The target is a bacterial zinc finger domain-containing protein, possibly a single domain of it.

Target sequence: PDPLVDDAAEGEERFVATVRRKPTAIGLLLMDQAVVSGIGNVYRAEILFRARQNPHTPGRDVPGETVRAMWRDWVGLLAIGVETGQMMTMDDLDSEAYRRAMAHRDDRHWVYHRAGLPCRVCGTTVLVEEAAGRKLYWCPRC

Starting minibinder: GRMEAMFRRMRRRFRGYPDLLELVRQMEALYREAERTGSLVAMLMMLEYAEELADEVEERRRRQ

Predicted complex (target, then binder):
């Protein structure tokens, strides 16, 4: 489903139901276009981090409330992306930090493409691993 | 047009790198969808793949 052009309530319910019946890791499910349209590698990493969700948890073991929150968070991030042309996933930025993030993608994300750097929240080194042929960036503590 | 020529140049540049070529293929498919339908979601998805491609290219340059 596409949350900006499809019925949002139907898309949300279909997403939650699909994720929660699957044994596949949530980090792989979010990249599966049959499960959800519009999430690619950047949004996957950022949505998982913002939800504090371990990417290796099987979809059926992710609490339903968490799956729903991730969908709703993604809808909001997507709306920002469409309006600004930037995949802005950071929040709580003062106006100067916001301008930097909009101008410089290195300042725009919580974990994506930040392997080896300290997590912006807890300082733990951000990890990267190959997952089904794509790089998965995540903070192992958050 | 300009975008099609850009995609042709990318395919030539990344010959021999099937993982990068797959990213280009996805970008081009999304560009065509966005152009045909006006879909802003498709355009944003194309930009997401473009960001990932740029990152992969930069990382390979660092390793050389």
């Amino acid at each position: 489903p596409d949350p900006l052009v499809d019925d949002a309530a139907e898309g949300e319910e279909r997403f939650v139901a699909t994720v929660r019946r699957k044994p596949t890791a949530i980090g792989l499910l979010l990249m599966d276009q049959a499960v959800v349209s519009g999430i690619g590698n950047v949004y996957r990493a950022e949505i998982l981090f913002r939800a504090r969700q371990n990417p290796h948890t099987p979809g059926r073991d992710v609490p339903g409330e968490t799956v729903r929150a991730m969908w709703r968070d993604w809808v909001g991030l997507l709306a920002i992306g469409v309006e600004t042309g930037q995949m802005m996933t950071m929040d709580d930025l003062d106006s100067e930090a916001y301008r930097r993030a909009m101008a410089h993608r290195d300042d725009r994300h919580w974990v994506y493409h930040r392997a080896g750097l300290p997590c912006r929240v807890c300082g733990t080194t951000v990890l990267v691993e190959e997952a089904a042929g794509r790089k998965l960036y995540w903070c192992p503590r958050c | 047009g300009r975008m099609e020529a850009m995609f042709r140049r990318m395919r030539r540049r990344f010959r021999g790198y099937p993982d990068l070529l797959e990213l280009v293929r996805q970008m081009e498919a999304l560009y065509r969808e966005a152009e045909r339908t006006g879909s802003l979601v498709a355009m944003l998805m194309m930009l997401e793949y473009a960001e990932e491609l740029a990152d992969e290219v930069e990382e390979r340059r660092r390793r050389q």

Every structure here, and every gain, loss or tie in binding, was computed rather than measured.

## Candidate 1: Glu48→Gln

Glu48, on the binder's third helix, hydrogen-bonded to the target's backbone from Gly40 through Tyr43 and lay against its Met87. The Glu48→Gln variant was predicted to outperform the starting design, and became the working design. Gln48 bonded to the backbone of Gly38, Gly40 and Tyr43. An amide can donate hydrogen bonds as well as accept them, and probably costs less to bury than a carboxylate.

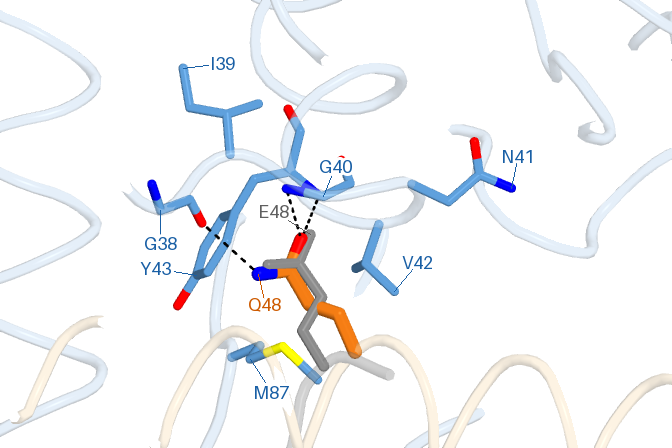
Glu48→Gln beside target Gly38 through Tyr43, with the old side chain gray, the new one orange and target residues blue. These views use one predicted model apiece and draw its polar contacts as dashes; the description keeps to bonds found in a majority of the models.

## Candidate 2: Glu59→Asp

The binder's Glu59 hydrogen-bonded to target His113 and formed a salt bridge with Lys135. With Glu59→Asp, the target was expected to be held more tightly, and the mutation was carried forward. Asp59 kept both interactions, so the contacts did not explain the gain, though a shorter side chain may lose less freedom on binding.

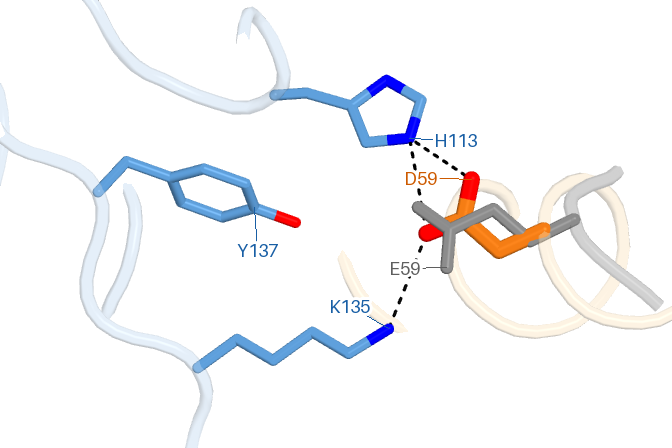
Glu59→Asp with target His113, Lys135 and Tyr137.

## Candidate 3: Leu44→Val

The binder's Leu44 rested against Gly81 in a target helix. Swapping in valine left predicted binding about the same, so leucine stayed. Val44 touched target Tyr43 and Leu78 instead, while the binder's Val41 lost Leu78. This greasy patch apparently accommodated either side chain.

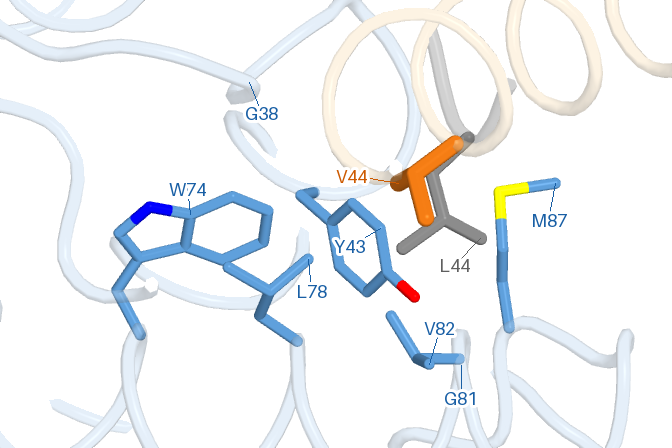
Leu44→Val with target Tyr43, Leu78 and Gly81.

## Candidate 4: Glu51→Lys

The binder's Glu51 lay against target Val42, Met87, Arg105 and Tyr112 and hydrogen-bonded to His109. Glu51→Lys yielded a binder modelled as roughly equivalent to the working design, and was not kept. Lys51 still touched Met87 and Tyr112, but lost the His109 bond and put a positive charge near Arg105. Charge seemed to matter little here.

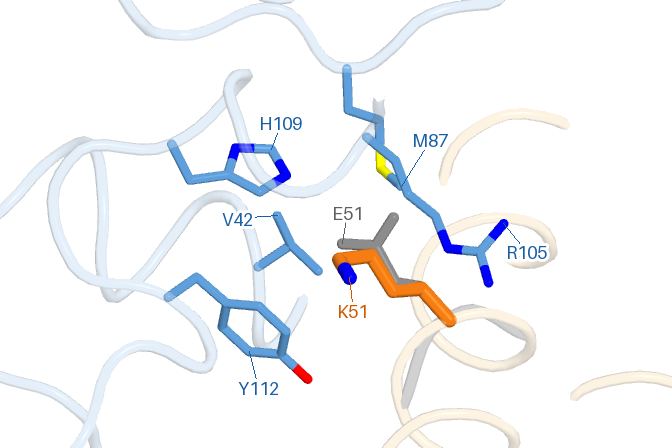
Glu51→Lys with target Met87, Arg105, His109 and Tyr112.

## Candidate 5: Gln48→Leu

The binder's Gln48 bonded to the target backbone at Gly38, Gly40 and Tyr43. The leucine variant's predicted binding fell far below that of the working design. Leu48 touched Val42, Tyr43 and Met87 but could make no side-chain hydrogen bonds, probably leaving the target's backbone groups covered and without partners.

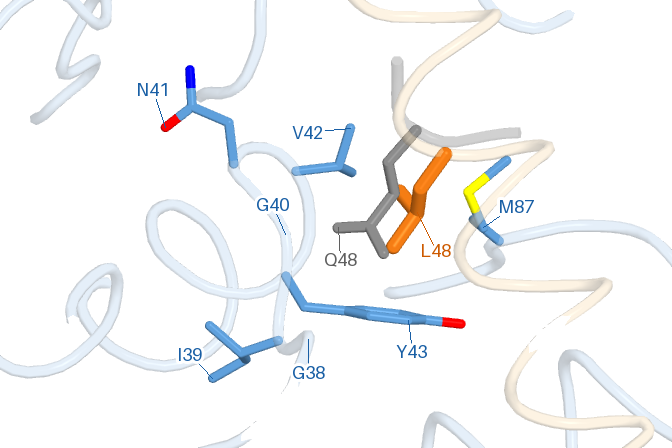
Gln48→Leu with target Gly38 through Tyr43 and Met87.

## Candidate 6: Glu51→Arg

The binder's Glu51 reached target His109 while leaning on Val42, Met87, Arg105 and Tyr112. With arginine there, the target was expected to be held about as tightly, and glutamate stayed. Arg51 kept the His109 bond and most of the packing despite the like charge of Arg105, although the binder's Asp55 lost its salt bridge to that residue. As with lysine, a long side chain seemed to suffice.

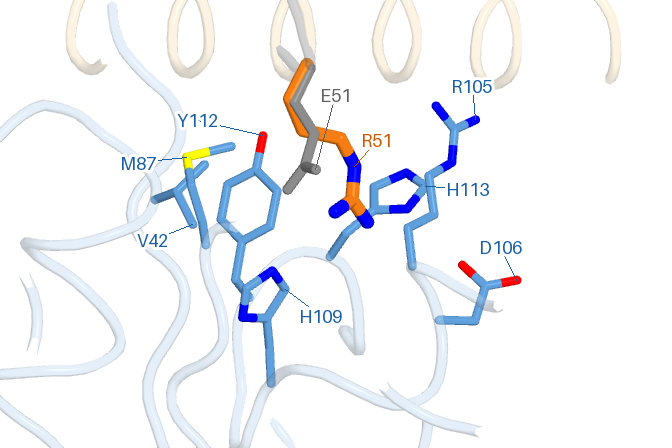
Glu51→Arg with target Val42, Arg105, His109 and Tyr112.

## Candidate 7: Gln48→Val

Besides bonding to the target's backbone, the binder's Gln48 fitted against Gly40, Val42, Tyr43 and Met87. Swapping in valine left a weaker predicted binder, which was set aside. Val48 preserved those packing contacts without the hydrogen bonds, suggesting that packing alone was not enough.

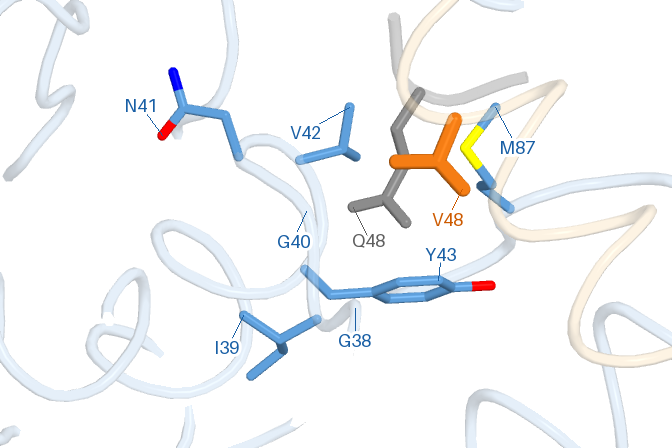
Gln48→Val with target Gly40, Val42, Tyr43 and Met87.

## Candidate 8: Glu52→Ser

The binder's Glu52 hydrogen-bonded to target Asn41 and formed a salt bridge with Arg134. Glu52→Ser yielded a looser binder in the prediction and was dropped. Ser52 managed a hydrogen bond to Arg134 but lost Asn41, and a short, neutral hydroxyl was probably a poor substitute for the charge pair.

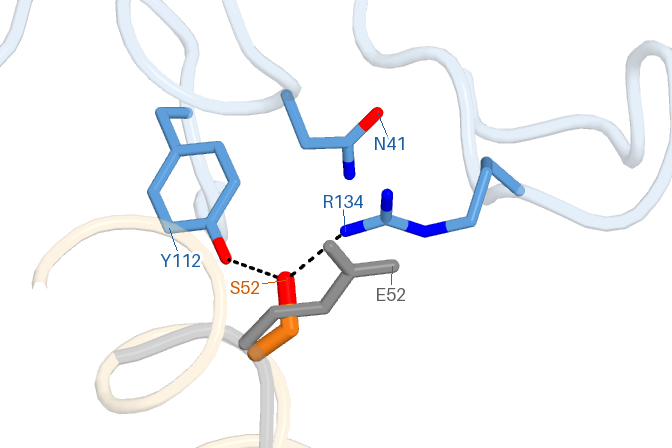
Glu52→Ser with target Asn41 and Arg134.

## Candidate 9: Gln48→Asn

The amide of the binder's Gln48 engaged the backbone of target Gly38, Gly40 and Tyr43. The asparagine variant was predicted to underperform the working design by a wide margin. Asn48 bonded to the backbone of Ile39 and Val42 instead and no longer touched Tyr43. One methylene shorter, it apparently could not place its amide as glutamine did.

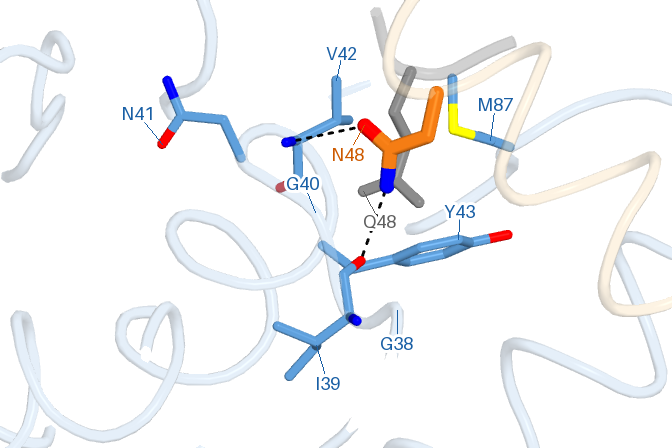
Gln48→Asn with target Gly38 through Tyr43.

## Candidate 10: Glu52→Arg

The binder's Glu52 linked target Asn41 and Arg134. With arginine in its place, the target was expected to be held far more weakly. Arg52 lost Asn41 and lay against Arg134, so a salt bridge had probably given way to repulsion.

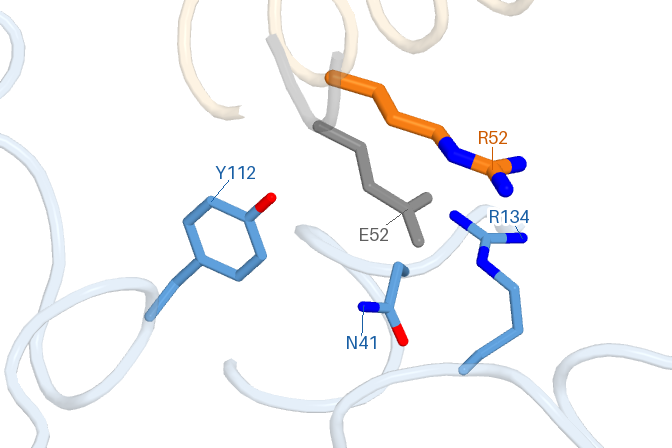
Glu52→Arg with target Asn41 and Arg134.

## Candidate 11: Met45→Leu

The binder's Met45 stretched across target Gln33, Gly38, Ile39 and Gly40. Swapping in leucine gave a stronger predicted binder, which became the working design. Leu45 touched only Gln33, while the binder's Leu44 regained contact with target Tyr43. The contacts offered no clear explanation, though leucine's lower flexibility may have helped.

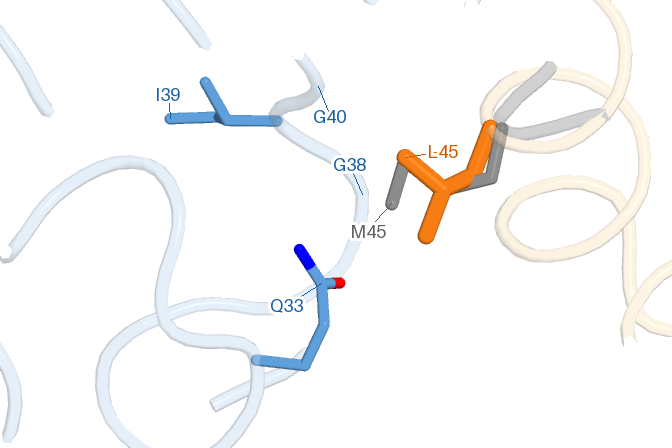
Met45→Leu with target Gln33, Gly38, Ile39 and Gly40.

## Candidate 12: Asp55→Ser

The binder's Asp55 formed a salt bridge with target Arg105, hydrogen-bonded to Tyr112 and touched His113. Asp55→Ser yielded a binder computed to be about equivalent, so aspartate stayed. Ser55 hydrogen-bonded to Arg105 and made a backbone hydrogen bond with His113, which may have offset the lost charge.

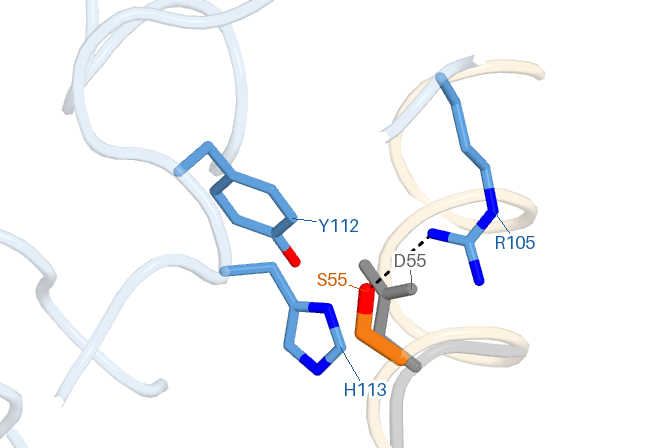
Asp55→Ser with target Arg105, Tyr112 and His113.

## Candidate 13: Asp55→Glu

The binder's Asp55 sat among target Arg105, Tyr112 and His113. The glutamate variant was predicted to underperform the working design and was not kept. Glu55 retained the Arg105 salt bridge and bonded to His113, but lost Tyr112. Since serine had also given up Tyr112 without penalty, the extra length was the likelier problem.

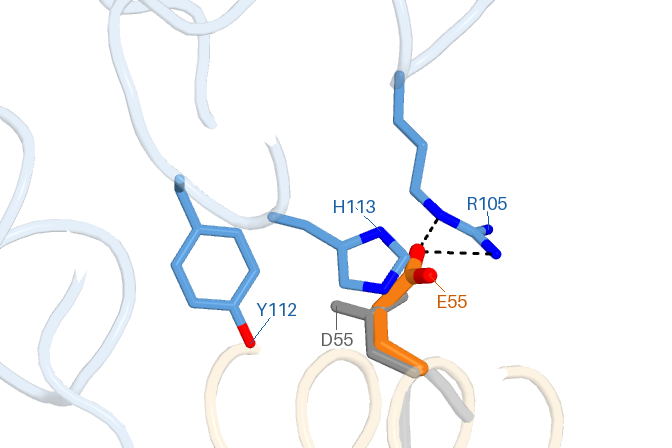
Asp55→Glu with target Arg105, Tyr112 and His113.

## Candidate 14: Leu47→Ile

The binder's Leu47 only grazed target Met87. With isoleucine, the target was expected to be held about equally tightly, and leucine was retained. Ile47 was just as peripheral, which probably explained the tie.

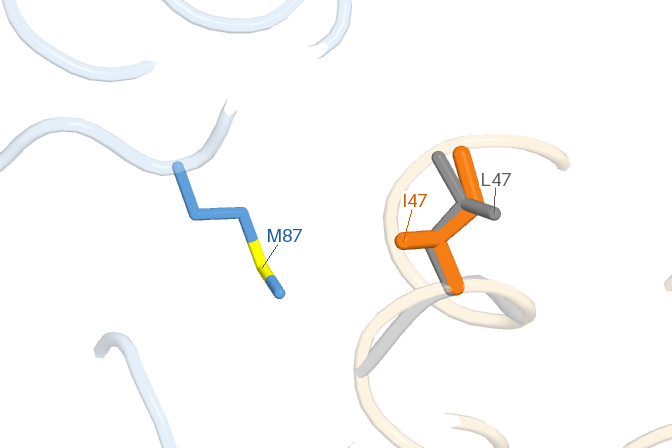
Leu47→Ile with target Met87.

## Candidate 15: Glu56→Arg

The binder's Glu56 lay along target Lys135 and formed a salt bridge with it. Swapping in arginine left a weaker predicted binder, which was set aside. Arg56 found a salt bridge to Glu130 and a hydrogen bond to the Gly133 backbone, but these apparently did not make up for reversing the charge beside Lys135.

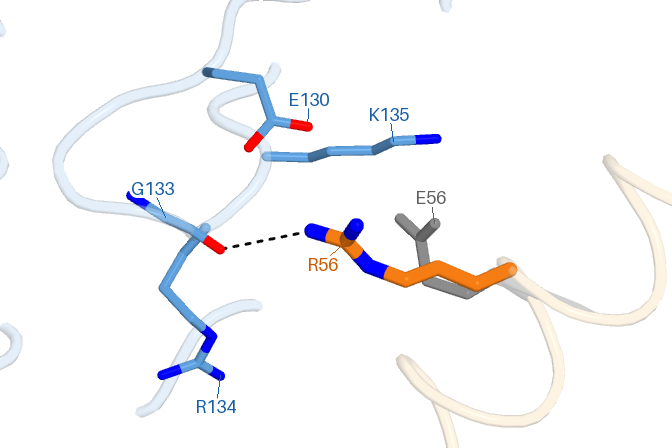
Glu56→Arg with target Glu130, Gly133 and Lys135.

## Candidate 16: Glu52→Phe

The carboxylate of the binder's Glu52 engaged both Asn41 and Arg134 on the target. Glu52→Phe yielded a much looser binder in the prediction. The ring rested against Arg134 but replaced neither polar interaction. Like serine and arginine, it pointed to a need for an acid that could reach both partners.

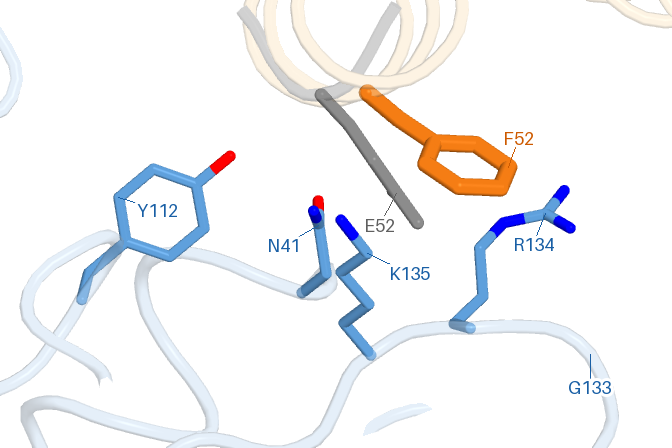
Glu52→Phe with target Asn41 and Arg134.

## Candidate 17: Gln48→Val with Leu45

In the working design, now carrying Leu45, Gln48 still bonded to the backbone of target Gly38, Gly40 and Tyr43. The valine variant was predicted to underperform it and was dropped. Val48 again offered packing without hydrogen bonds, and this time the binder shifted on the target, suggesting that those bonds helped to position it.

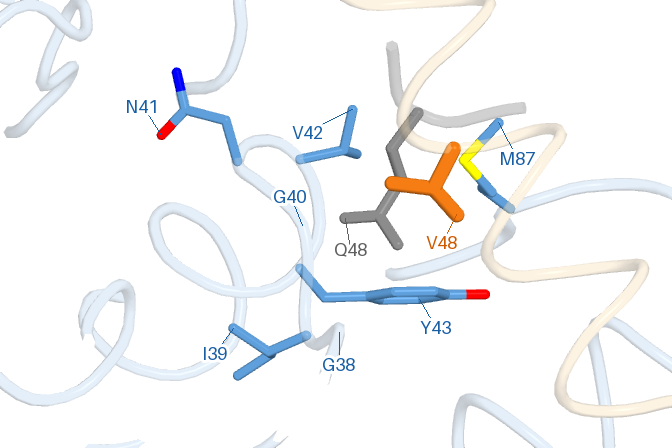
Gln48→Val with target Gly38 through Tyr43 and Met87.

## Candidate 18: Gln48→Asn with Leu45

In the same background, the binder's Gln48 combined its backbone bonds with packing against target Gly40, Val42, Tyr43 and Met87. With asparagine, the target was expected to be held more weakly, so glutamine stayed. Asn48 bonded to the backbone of Asn41, Val42 and Tyr43, but missed Gly38 and no longer packed against Val42 or Tyr43. Reach again seemed to matter alongside chemistry.

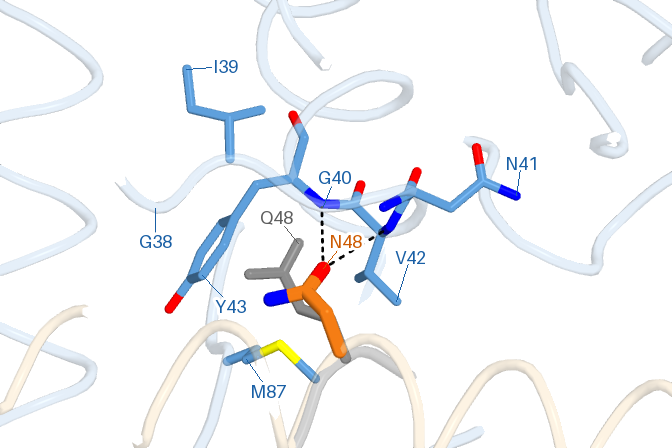
Gln48→Asn with target Gly38 through Tyr43 and Met87.

## The final design

The best design was candidate 11, carrying Met45→Leu/Glu48→Gln/Glu59→Asp. It was predicted to bind far better than the starting design, with a confidently modelled interface.

Final sequence: GRMEAMFRRMRRRFRGYPDLLELVRQMEALYREAERTGSLVAMLLMLQYAEELADEVEDRRRRQ

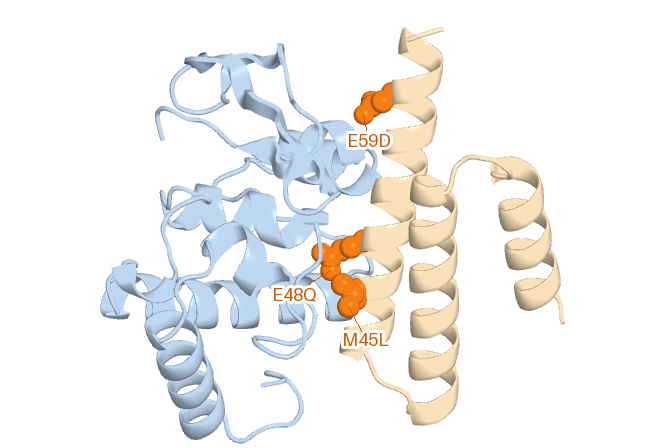
The final complex, with the target pale blue, the binder pale orange and the mutated side chains as orange spheres.

The predictions favored a binder helix that ran from hydrophobic to acidic. At its start, binder Leu40, Val41 and Leu44 covered target Leu4, Tyr43, Leu78, Gly81 and Val82. Valine also served at binder position 44, and leucine was preferred to methionine at 45. In the middle, position 48 needed glutamine, apparently for a neutral amide long enough to reach the target backbone around Gly38 to Tyr43.

Further along, the predictions favored binder Glu52 against target Asn41 and Arg134, Glu56 and Asp59 against Lys135, and a short polar residue, aspartate or serine, at 55 near Arg105. Binder position 51 tolerated long side chains of either charge, and 47 accepted leucine or isoleucine. The changes to avoid were a hydrophobic, shorter or acidic residue at 48, loss of the acid at 52, a longer acid at 55 or 59, and a positive charge at 56.